Minibinder variants against a UPF0033 domain-containing protein

The target is a UPF0033 domain-containing protein, or possibly one domain of it.

Target sequence: MIKIDVVGKDCPIPLNEFRKALRKAPTGEIIEIVGTHELSKGEIALAAEETGQEILEIDEKEGVWKIVVRKVR

Starting binder sequence: SIEAYAKLVRSLSAKELEVFLERLEARGLVRLARRLAEEIRRTGMARSRKFSAERRRLLAEFVRRQEARAAQ

All structures and binding outcomes here come from computation, and none has been measured.

Variant 1 makes the edit F20M in helix 2 of the binder and ranks worse than the starting design, which serves as the reference. F20 lies against target G42 and L46, whereas the methionine variant cannot be placed on the target with confidence. Glycine leaves an open patch on a helix surface, and a flat ring probably covers that patch better than a flexible chain. F20 stays.

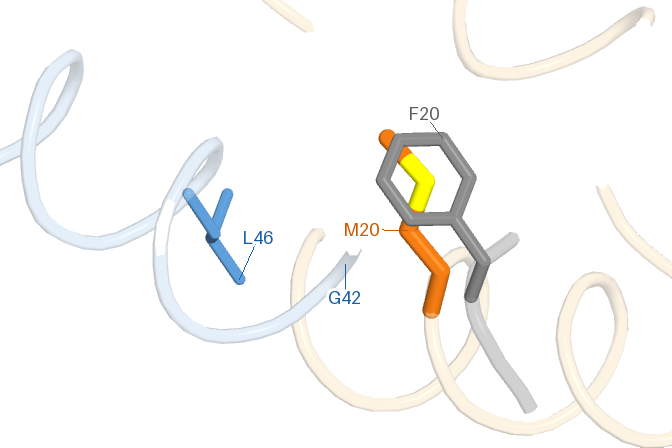
F20M beside target G42 and L46, with the old side chain in gray, the new one in orange and target residues in blue. Throughout, dashed lines are the polar contacts of just the one model drawn; only those that persist from model to model count as bonds in the text.

Variant 2, L12F in the loop between binder helices 1 and 2, is a better predicted binder and becomes the reference. L12 only grazes target E38 and K41, while F12 rests against K41. The long hydrocarbon stem of a lysine can support an aromatic ring, so the gain plausibly comes from filling a gap that leucine leaves open.

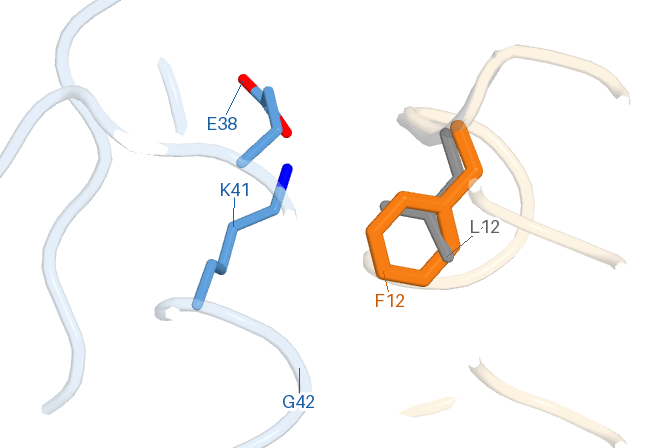
L12F with target E38, K41 and G42.

Variant 3 carries L24F in helix 2 and underperforms badly in silico. Binder L24 makes a hydrophobic contact with target L46, and with phenylalanine there is no reliable model of the complex. The ring is also hydrophobic, which suggests that the trouble lies in its bulk or shape. The edit is dropped.

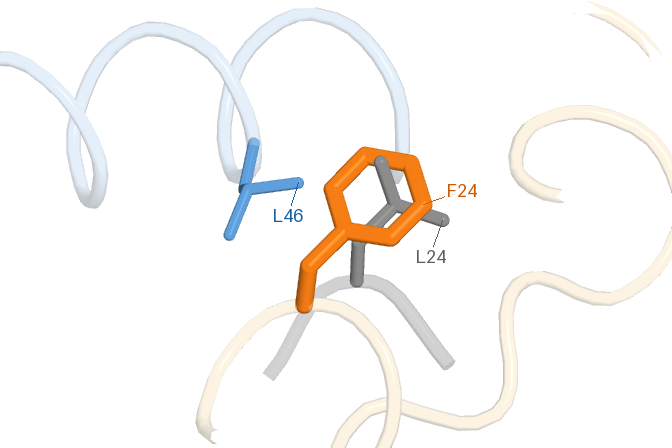
L24F next to target L46.

Variant 4 puts L24N at the same position and also ranks far worse than the reference. The leucine contact with target L46 gives way to an uncertain binding arrangement. Asparagine is close to leucine in size, but its polar amide is probably a poor partner for L46. Both edits together suggest that this site needs a nonpolar side chain of moderate size, and L24 is kept.

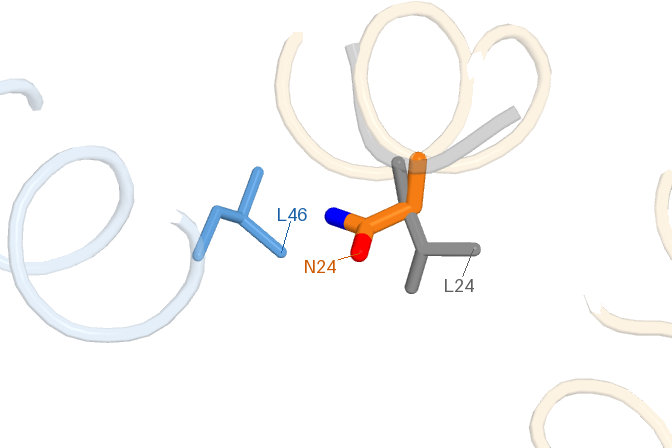
L24N near target L46, with the variant superimposed on the reference pose.

With E39Y in binder helix 3, variant 5 ranks about level with the reference. Neither the glutamate nor the tyrosine keeps up a contact with the target, which may be why exchanging a charge for a ring matters so little. The edit is not carried forward.

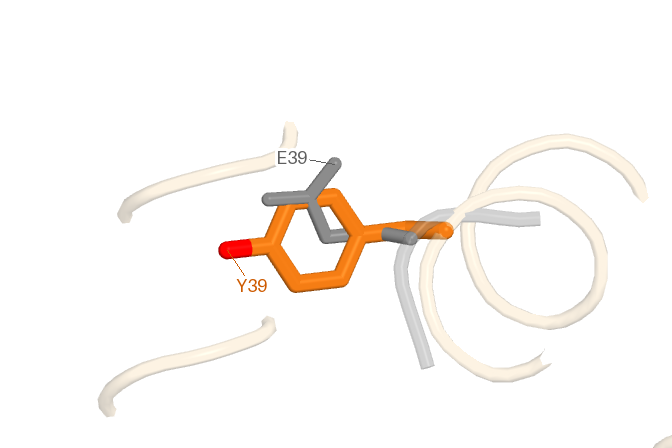
E39Y on the binder, with no target residue near enough to draw.

Variant 6, A4P in helix 1, is expected to be a much stronger binder and becomes the reference. A4 touches target I58, while P4 fits against both I55 and I58 in the target's strand region. A backbone hydrogen bond between binder S1 and target I55 is lost, but the broader nonpolar contact seems to outweigh it. Proline is also often tolerated in the first turn of a helix, where its missing amide hydrogen is not needed for helical hydrogen bonding.

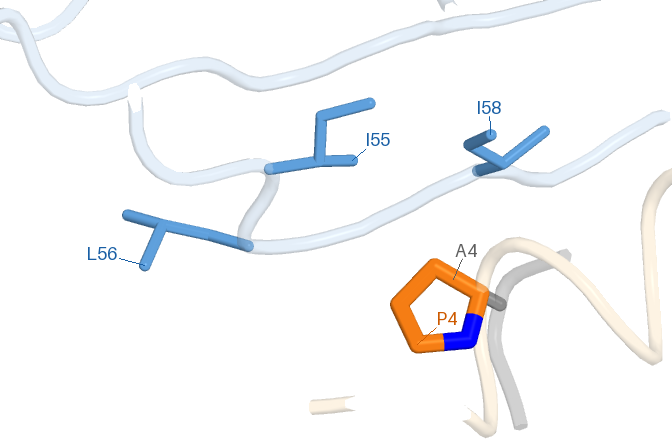
A4P with target I55, L56 and I58.

Variant 7 changes the next residue of helix 1, Y5V, and is a far poorer predicted binder. Y5 lies against target A45, E49 and I55 and hydrogen bonds to E49. The valine variant has no dependable placement. A short, branched side chain presumably cannot match the reach of the ring, and it has no hydroxyl to offer the glutamate. Y5 is retained.

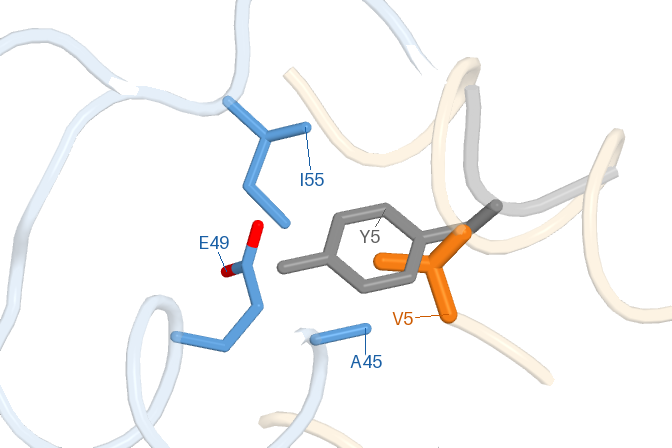
Y5V among target A45, E49 and I55.

In variant 8, R27P in helix 2 is predicted to destabilize the complex greatly. Binder R27 forms salt bridges with target E43 and E50 and leans on L46, although it also sits near the like charge of target R19. P27 has no lasting target contact. Binder R23 shifts its packing from target E43 to L46, and binder L24 loses its contact with L46. The lost salt bridges are a likely cause, and proline may also distort the helix this far from its first turn. The reference is unchanged.

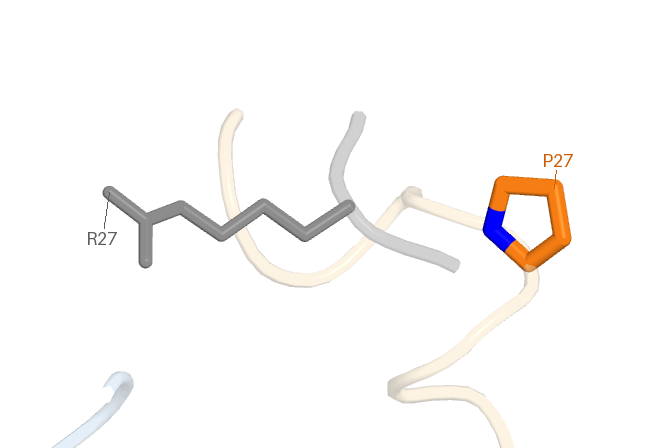
R27P, with the old binder superimposed on the new pose and no target residue near enough to draw.

Variant 9, F20R in helix 2, ranks far worse and is set aside. The phenylalanine contact with target G42 and L46 is replaced by a complex too uncertain to interpret. Arginine would bring a charge to a nonpolar patch, where shedding its surrounding water is probably costly.

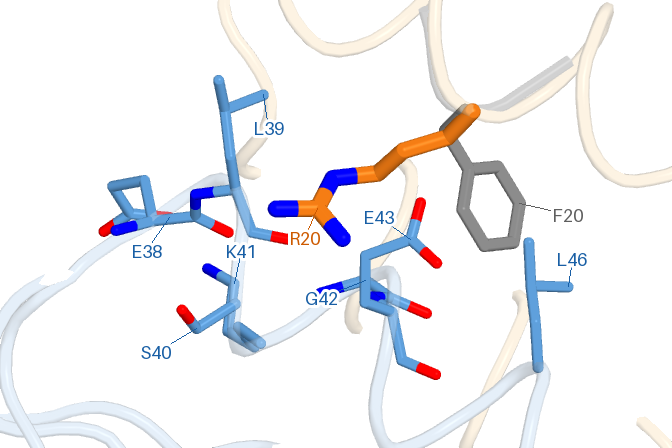
F20R superimposed on the reference pose, with target E38 through E43 and L46.

Variant 10 makes the edit F20Y and is expected to be a much weaker binder. Y20 covers target G42 and L46 as F20 does, and binder R27 even gains packing against target E50, so the contacts do not explain the result. One possibility is that the added hydroxyl is buried without a hydrogen-bond partner. The reference keeps F20.

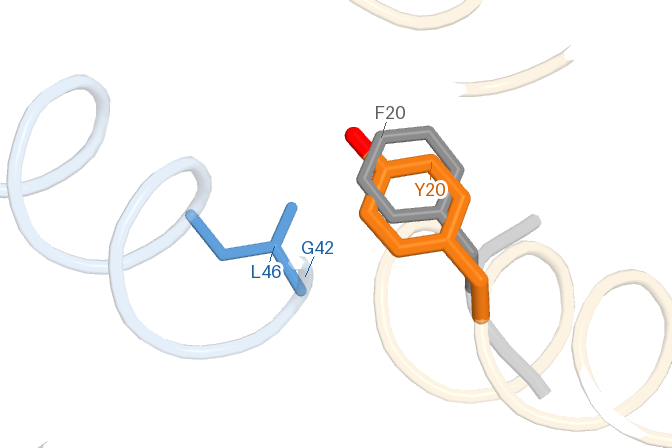
F20Y against target G42 and L46.

Variant 11, S11A in helix 1, underperforms the reference in silico. The S11 hydroxyl hydrogen bonds to target K41, while alanine has no such group and makes no consistent contact. Losing that bond probably accounts for the decline, and the serine stays.

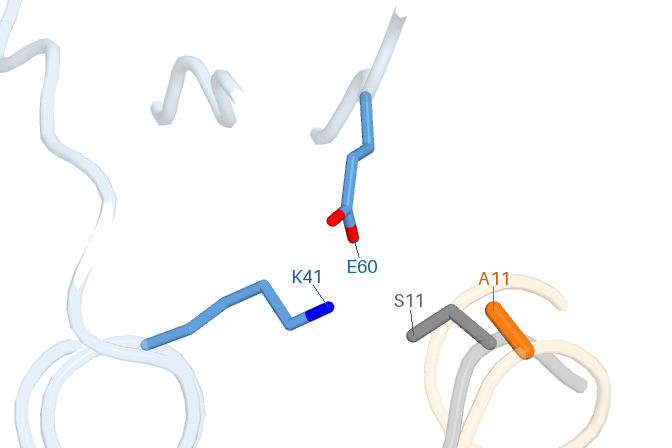
S11A with target K41 and E60.

Variant 12 introduces E16G in helix 2 and is predicted to stabilize the complex greatly, making it the reference. Binder E16 presses against target E38 and L39, which puts two negative charges close together. G16 hardly reaches either residue, but new hydrogen bonds appear nearby. The backbone of binder S11 bonds to target K41, and binder S13 bonds to target E38 through both backbone and side chain. Removing the glutamate likely relieves repulsion and gives the neighboring loop room to settle onto the target.

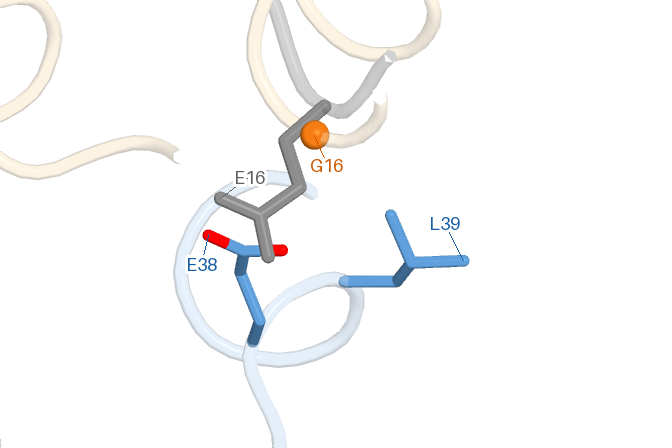
E16G beside target E38 and L39.

Variant 13, V19W in helix 2, leaves predicted binding essentially unchanged. Binder V19 contacts target L39, and the tryptophan extends this to G42 and E43. Binder P4 picks up target E57, binder S11 picks up target E60, and binder R23 moves its packing from target E43 to L46. The rearrangement may offset the added surface, though the contacts alone do not settle this. V19 remains.

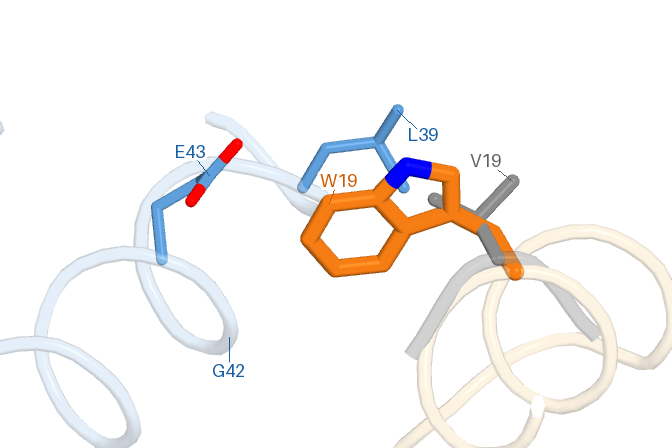
V19W with target L39, G42 and E43.

Variant 14 carries L24V in helix 2 and ranks about the same as the reference. Valine touches target L46 just as leucine does. Set beside the phenylalanine and asparagine variants, this supports the inference that a modest aliphatic side chain is enough here. The reference keeps L24.

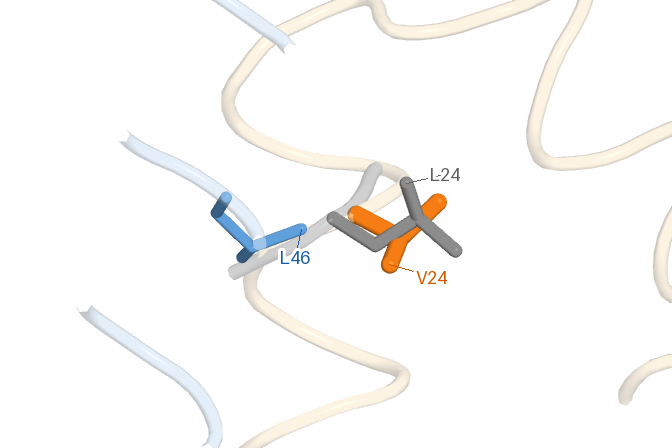
L24V next to target L46.

Variant 15 repeats F20M, now on the reference containing A4P/L12F/E16G, and is a far poorer predicted binder. This time the complex can be modelled, and M20 only brushes target G42 and L46, where F20 sits snugly. That fits the idea that this patch needs the broad face of a nonpolar ring. The edit is discarded.

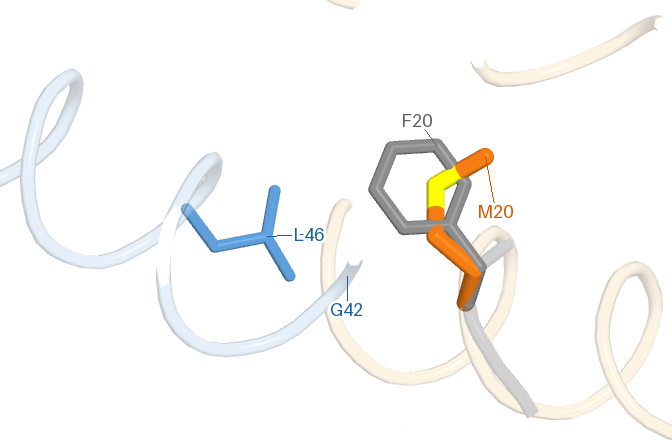
F20M with target G42 and L46.

Variant 16, G16Y in helix 2, is expected to be a weaker binder. Tyrosine lies against target E38 and L39, which glycine scarcely meets. However, the backbone hydrogen bonds from binder S11 to target K41 and from binder S13 to target E38 disappear, as does the contact that binder F12 makes with E38 in the reference. Because tyrosine is uncharged, this suggests that bulk alone at position 16 can hold the loop away from the target. G16 is kept.

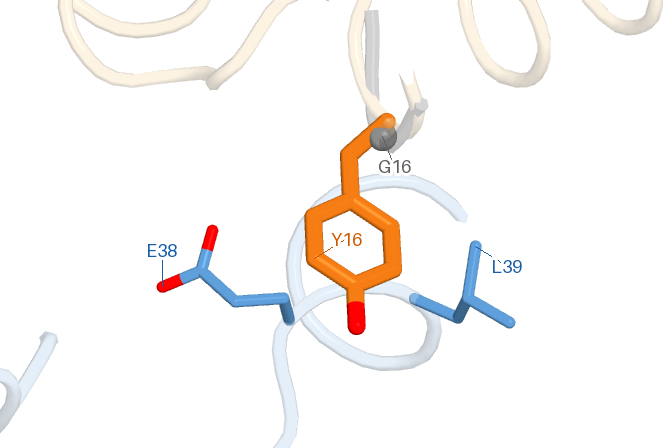
G16Y beside target E38 and L39.

Variant 17 makes the edit R23K in helix 2 and performs on a par with the reference in silico. Lysine preserves both the packing and the salt bridge that arginine makes with target E43, so either long, positive side chain appears to serve. The edit is not adopted.

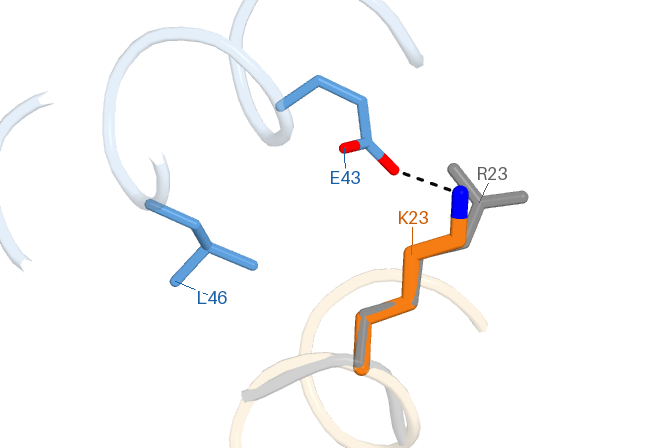
R23K with target E43 and L46.

The best design overall is variant 12, which carries A4P/L12F/E16G. It ranks far better than the starting design, and its interface is predicted with confidence.

Final binder sequence: SIEPYAKLVRSFSAKGLEVFLERLEARGLVRLARRLAEEIRRTGMARSRKFSAERRRLLAEFVRRQEARAAQ

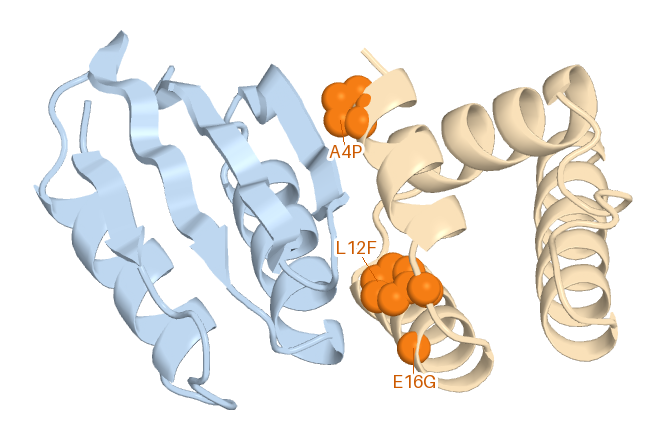
The whole final complex, with the target in pale blue, the binder in pale orange and the A4P/L12F/E16G edits as orange spheres.

The predictions favor a binder that covers target G42 and L46 with closely fitted nonpolar side chains. Binder position 20 does best with phenylalanine, since methionine, arginine and even tyrosine all rank lower. Position 24 accepts leucine or valine against target L46, while a bulky ring or a polar amide fares much worse. Toward the target's strand, the predictions favor proline at binder position 4 against I55 and I58, and tyrosine at position 5 reaching I55 and hydrogen bonding to E49.

Around these nonpolar contacts, the models favor positive side chains facing target E43 and E50. Arginine or lysine serves at binder position 23, and arginine at position 27, where proline is to be avoided. Near target E38 and K41, they favor serine at binder position 11, phenylalanine at 12 and glycine at 16, which appears to leave room for hydrogen bonds from binder S11 and S13. An acidic or bulky residue at position 16 is disfavored. Extra contact does not by itself improve predicted binding: tryptophan at position 19 brings no clear gain, and tyrosine at 16 adds packing of its own while its neighbors lose theirs or give up hydrogen bonds.